Scientist: The target is a DUF2922 domain-containing protein from Thermosipho: MKRLALVFRNQTDGKSLRINIPEPPENINQETLKTDAQALIDNGLVPQVYVFDEARIVETNTNVLLDLIK

The starting nanobody, numbered sequentially along its chain, is: QVQLQESGGGLVQAGGSLRLSCTTSGVTIPPVAISWFRQAPGEEREFVGAISRRSGSTYYADSVKGRFTISRDNAKNTFYLQMNSLKTEDTAVYYCAAKSLSLGRIDNQQIYYYWGQGTQVTVSS

Here is the predicted structure of the unmutated complex.
Amino acid sequence: MKRLALVFRNQTDGKSLRINIPEPPENINQETLKTDAQALIDNGLVPQVYVFDEARIVETNTNVLLDLIK
Amino acid sequence: QVQLQESGGGLVQAGGSLRLSCTTSGVTIPPVAISWFRQAPGEEREFVGAISRRSGSTYYADSVKGRFTISRDNAKNTFYLQMNSLKTEDTAVYYCAAKSLSLGRIDNQQIYYYWGQGTQVTVSS
């Protein structure tokens, strides 16, 4: 399962904040990342003290070793 | 900030029609899409349909295709959900929502951050 994490950095205390976007497209334009990250700040979903730091693709794979309840 | 207000809900007989409205205001950054979701009691909220701002393209869940139509009136900042051939299973609270990001699937409620309060639609047999 893949998700896109937009990571923001608090300029005052150095803490980070992540916003996850599920099911990202295969090809992501860097300008789209910057525009969407800024929209999160401008819309108040990410506080203004944060700046956009990075974007990551995160993929999680689970291998079930034991399943006692089906 | 986008503010959304639904109206037009009510009680209607199966086979009937109803038109919902969603008025948008407070727009600093125009949304990339306006979508309708619905939630029946005890169920998860589900996608109904959407209209893309730039292209005007419409998208519908399989359960409503051919019965529901989304349109807009830019002069009034209003979006409509026309619901025809209503069934009792269409009974739900209907929400309009605004997609601010260009990334993320149009039918995924997790990437919608602005929602109306909802309007009840009850379809009686």

Colleague: All structures and binding effects here are computed predictions that experiments would have to confirm.

Scientist: What do L101Y and Y114S do in the binder's CDR3?

Colleague: They are expected to reduce affinity. Binder Leu101 rests on target Ile21, Asp36 and Leu40, while Tyr114 hydrogen-bonds to the backbone of target Asn43. The mutant cannot be placed reliably. Tyrosine may crowd the first site, or serine may fall short at the second.

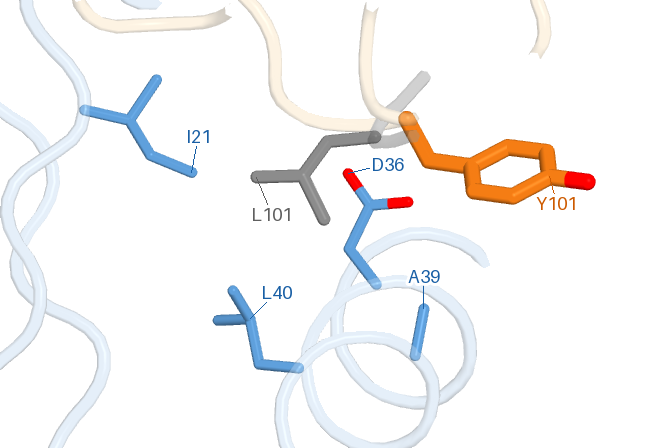
L101Y is overlaid on the earlier pose near target Ile21, Asp36 and Leu40, with the old side chain gray, the new orange and target residues blue. Throughout, dashed lines are the polar contacts of just the one model drawn; the description keeps to bonds found in a majority of the models.

Scientist: What about L103I, I111P and Y113V in that loop?

Colleague: Predicted affinity falls, and the binding geometry is uncertain. Leu103 originally nestles among target Ile21, Pro25, Ile28, Thr32 and Asp36, Tyr113 covers target Leu40 and Leu45, and Ile111 is peripheral. Altered branching, a shorter side chain or proline's rigidity could each contribute.

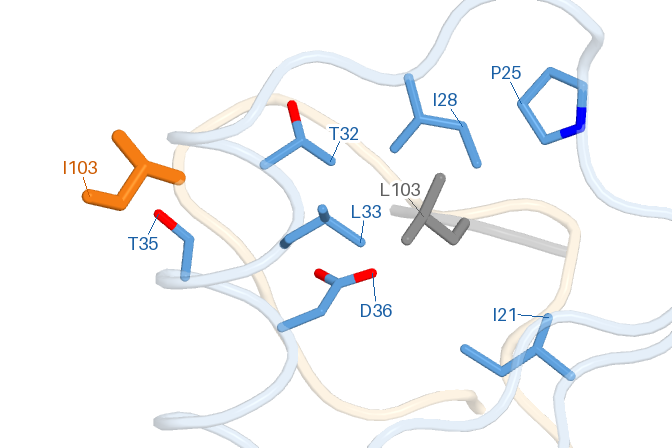
L103I is overlaid on the earlier pose among target Ile21, Pro25, Ile28 and Thr32.

Scientist: And V27F in CDR1, with S102R and R105S in CDR3?

Colleague: This mutant is predicted to bind more tightly and becomes the best design so far. Phe27 reaches target Asn43, and neighboring binder Thr28 engages target Asp42. Arg102 trades a side-chain hydrogen bond with target Asp36 for contacts with Thr32 and Thr35. Together, the gains apparently outweigh losses that include Arg105's salt bridge to target Glu23.

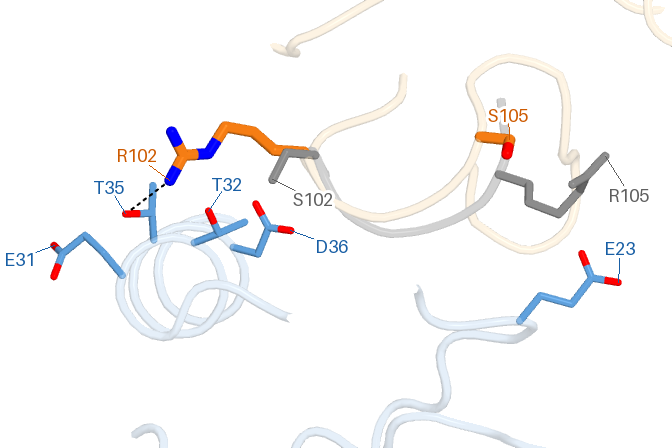
S102R and R105S appear with target Glu23, Thr32, Thr35 and Asp36.

Scientist: Does reversing the charge with R102E matter?

Colleague: It is predicted to be neutral, so Arg102 stays. Glutamate loses the hydrogen bond to target Thr35 but keeps the Thr32 packing and the backbone bond to Asp36. The sign of the charge seems unimportant here.

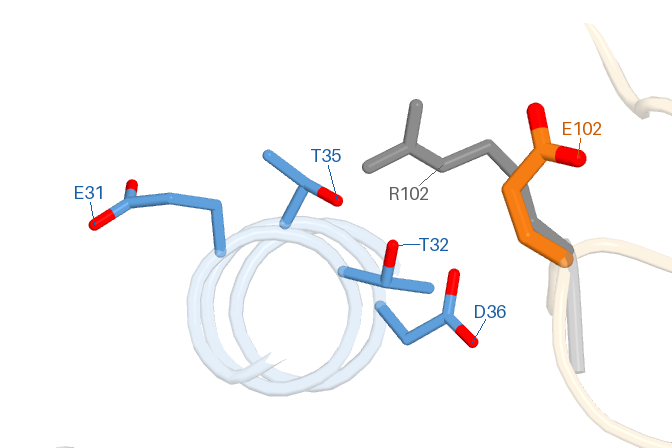
R102E is shown beside target Thr32, Thr35 and Asp36.

Scientist: How do I29K in CDR1 and L103E fare?

Colleague: Predicted affinity falls sharply, with no dependable binding arrangement. Ile29 had leaned on target Asp42, and Leu103 on target Pro25, Ile28 and Thr32. Burying glutamate in that largely nonpolar patch is probably costly, though the lysine may contribute.

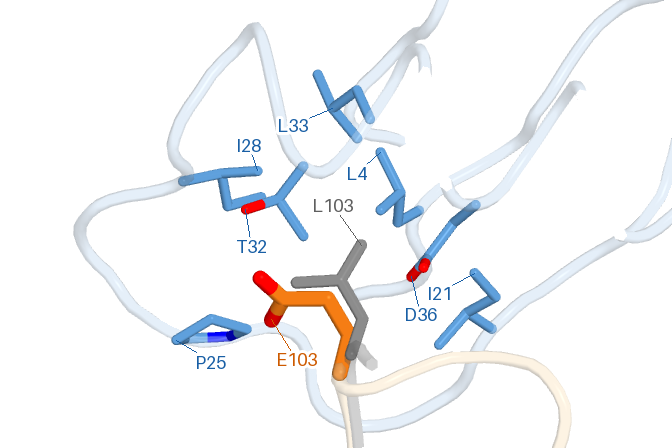
L103E is superimposed on the earlier pose near target Pro25, Ile28 and Thr32.

Scientist: What happens with T28I and L101S?

Colleague: They are predicted to be strongly deleterious, and the complex is unresolved. Isoleucine lacks the hydroxyl through which binder Thr28 bonds to the backbone of target Asp42. Serine probably cannot replace Leu101's hydrophobic packing against target Ile21 and Leu40. Either loss could matter.

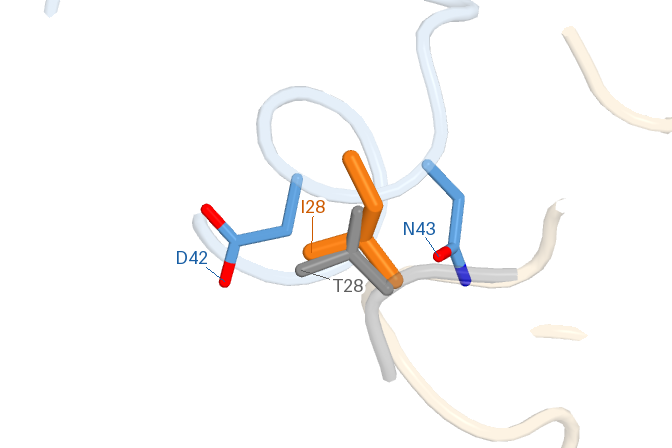
T28I is overlaid on the earlier pose beside target Asp42 and Asn43.

Scientist: And F27T with I29N, both in CDR1?

Colleague: The mutant is predicted to bind more weakly. Thr27 and Asn29 hydrogen-bond to target Asn43 and Asp42, respectively, replacing packing contacts, while binder Thr28 loses its hold on Asp42. The new bonds may not repay the cost of displacing water.

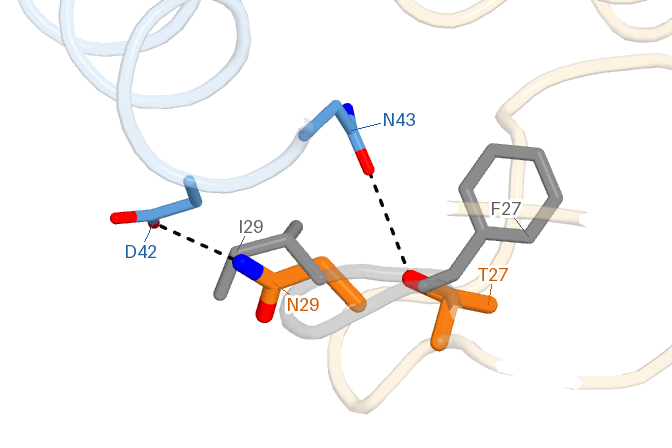
F27T and I29N appear with target Asp42 and Asn43.

Scientist: What does S100I do in CDR3?

Colleague: Predicted affinity is about unchanged, so Ser100 stays. Isoleucine exchanges a hydrogen bond to target Asn43 for packing against Leu40 and Leu45. Elsewhere, binder Leu103 gains contacts while Val2 and Phe27 lose theirs with target Asn43, so the effects may cancel.

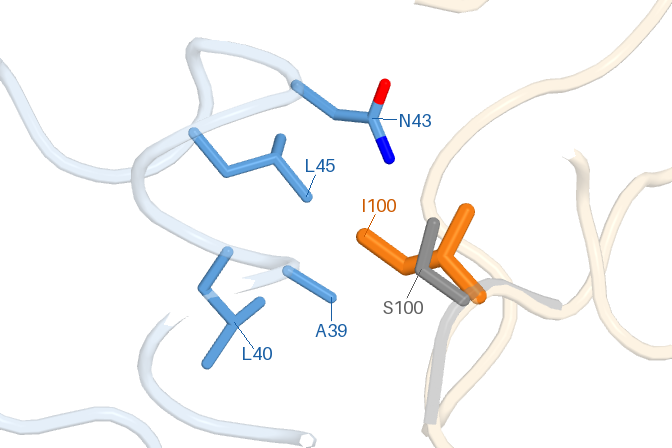
S100I is shown with target Leu40, Asn43 and Leu45.

Scientist: And L103R alone?

Colleague: It is expected to reduce affinity greatly, and no convincing complex emerges. Leucine's site against target Pro25, Ile28 and Thr32 probably cannot accommodate a long, charged side chain.

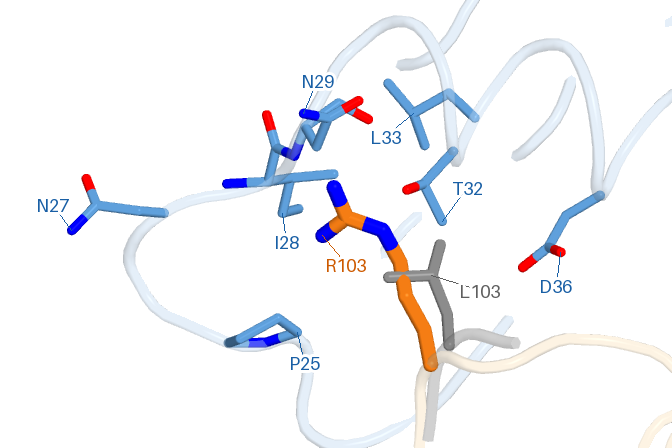
L103R is superimposed on the earlier pose near target Pro25, Ile28 and Thr32.

Scientist: What about R102L next door?

Colleague: Predicted affinity rises, and Leu102 is carried forward. It gives up the hydrogen bond to target Thr35 but lies against Thr32, Thr35 and Asp36, keeping its backbone bond to Asp36. Nonpolar packing appears to suit this helix face better than either charge.

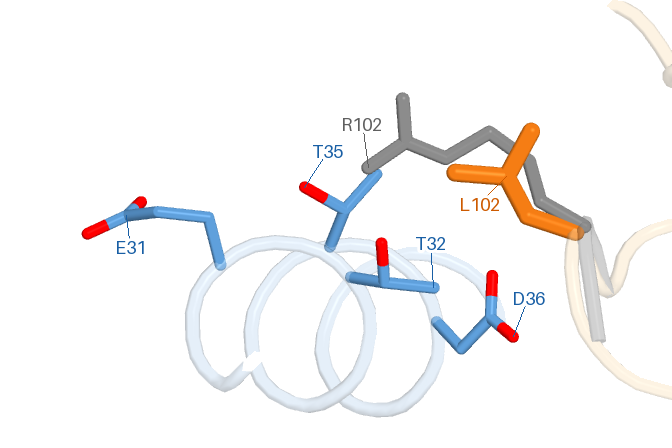
R102L appears beside target Thr32, Thr35 and Asp36.

Scientist: How does L101G with Y114M compare?

Colleague: It is predicted to bind much more weakly, with no trustworthy placement. Glycine removes the side chain that meets target Ile21, Asp36 and Leu40 and may loosen the loop. Methionine replaces the ring resting on target Asn43. Their effects cannot be separated.

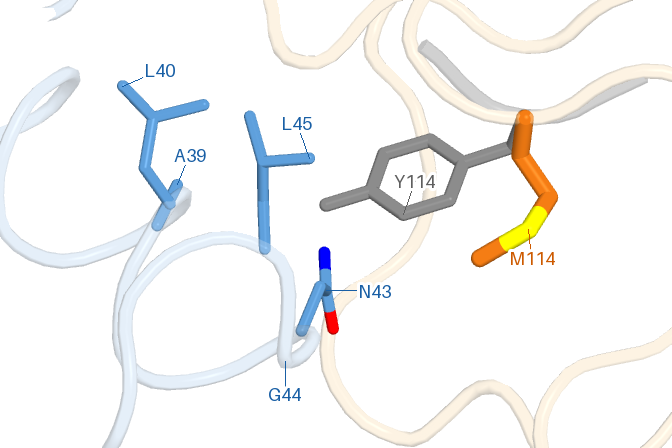
Y114M is overlaid on the earlier pose near target Leu40, Asn43 and Leu45.

Scientist: What does N108F do, further along CDR3?

Colleague: It is predicted to be strongly deleterious. Asn108 only grazes target Pro22 and Glu23, and the mutant's position is uncertain, so the contacts do not explain this. A bulky ring might clash or reshape the loop.

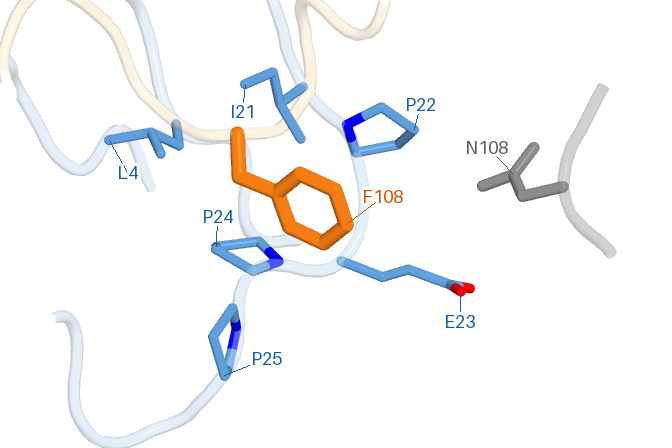
N108F is superimposed on the earlier pose beside target Pro22 and Glu23.

Scientist: Suppose F27V accompanies S100I?

Colleague: The pair is expected to enhance affinity, and both are kept. Ser100 makes only glancing contacts in the best design so far, whereas Ile100 presses against target Asn43 and Leu45. Binder Leu103 regains packing with target Asp36, although binder positions 27 and 28 disengage. Since S100I was neutral earlier, its value may depend on the surrounding sequence.

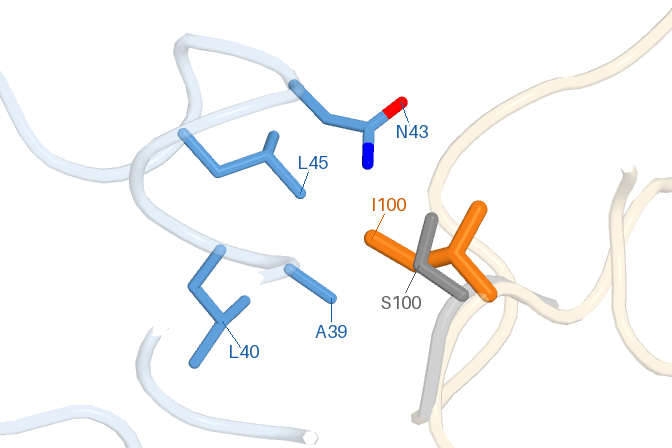
S100I appears among target Ala39, Leu40, Asn43 and Leu45.

Scientist: And I29T with S105R?

Colleague: They are predicted to be beneficial, giving a new best design so far. Thr29 loses isoleucine's contact with target Asp42, while Arg105 restores the salt bridge to target Glu23, which serine scarcely reaches. That charge pairing is a plausible cause, though neither mutation is isolated.

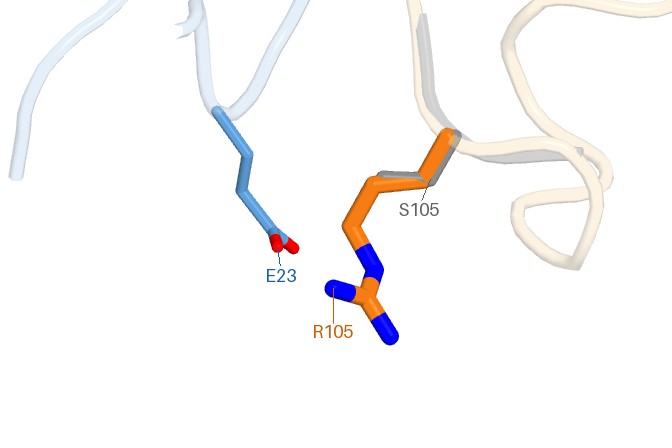
S105R is shown with target Glu23.

Scientist: What follows from N108D and I111T?

Colleague: Predicted affinity falls. Asp108 puts a negative charge near target Glu23, suggesting repulsion. Thr111 keeps isoleucine's contact with target Pro22, although its smaller, more polar side chain could also matter.

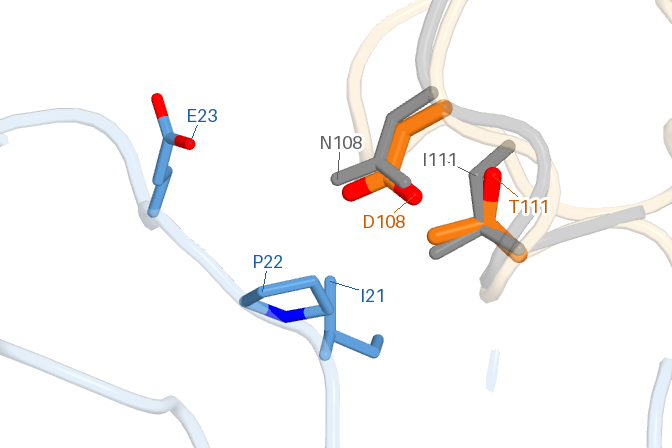
N108D and I111T appear beside target Ile21, Pro22 and Glu23.

Scientist: How about L102S and Y113F?

Colleague: This mutant is predicted to bind more weakly. Ser102 keeps the backbone bond to target Asp36 but loses leucine's packing along the helix. Phe113 retains contact with target Leu45 and adds Leu40, making position 102 the likelier cause.

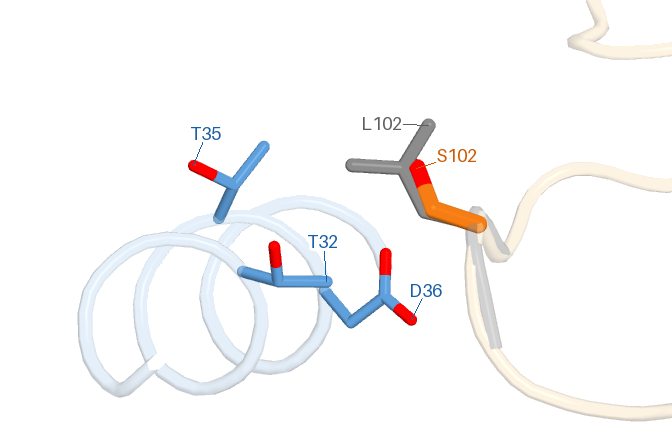
L102S is shown against target Thr32, Thr35 and Asp36.

Scientist: And L102R, L103Q and G104L together?

Colleague: Predicted affinity drops steeply, leaving no reliable model of the complex. Both leucines that sit against target Thr32 and Asp36 give way to polar residues. Replacing Gly104, which just brushes target Ile21, might also strain the loop.

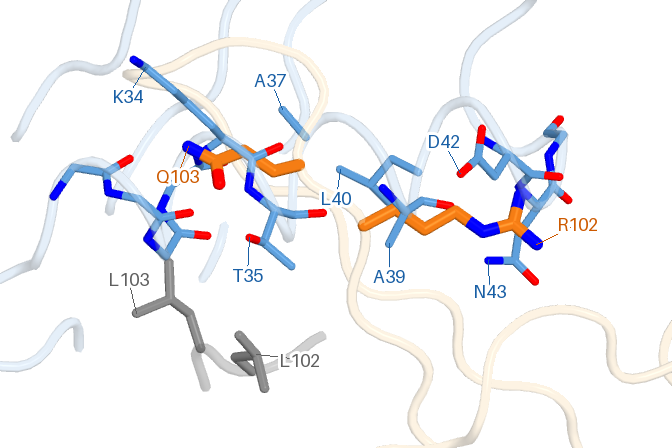
L102R and L103Q are overlaid on the earlier pose near target Thr32, Leu33 and Thr35.

Scientist: Which design is best overall?

Colleague: The one carrying I29T, S100I and S102L relative to the start, with Val27 and Arg105 restored. Its interface is confidently modelled, and it is predicted to bind far more tightly than the starting nanobody: QVQLQESGGGLVQAGGSLRLSCTTSGVTTPPVAISWFRQAPGEEREFVGAISRRSGSTYYADSVKGRFTISRDNAKNTFYLQMNSLKTEDTAVYYCAAKILLLGRIDNQQIYYYWGQGTQVTVSS

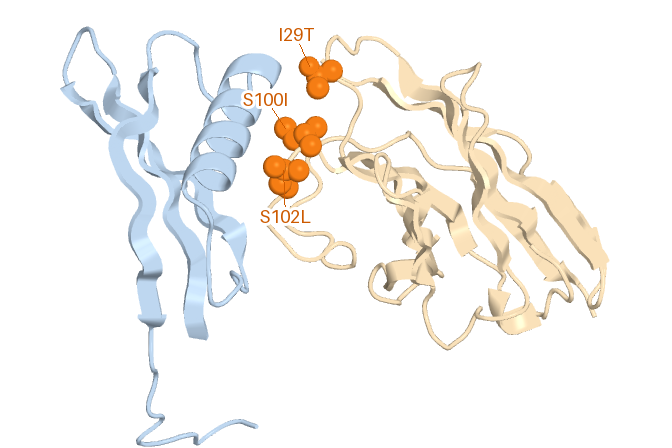
The final complex shows the target in pale blue and the binder in pale orange, with side chains that differ from the start as orange spheres.

Scientist: What does this target want from a binder?

Colleague: The predictions favor a hydrophobic CDR3 stretch along the target's helix and neighboring strand. Binder Leu101 covers target Ile21 and Leu40, Leu102 lies on target Thr32 and Thr35, and Leu103 fits among target Ile21, Pro25 and Ile28. The backbones of Leu102 and Leu103 both hydrogen-bond to target Asp36. On one flank, binder Ile100 and the aromatic Tyr113 and Tyr114 cover target Leu45, with Tyr114 also bonding to the backbone of target Asn43. On the other, positively charged Arg105 pairs with target Glu23. Steady CDR1 contacts appear dispensable in this setting.

The predictions argue against charge at binder position 103 and a bulky ring at 108. With less certainty, because those mutations come in combinations, they also disfavor shrinking or enlarging Leu101, shrinking Leu102 and placing a negative charge beside target Glu23.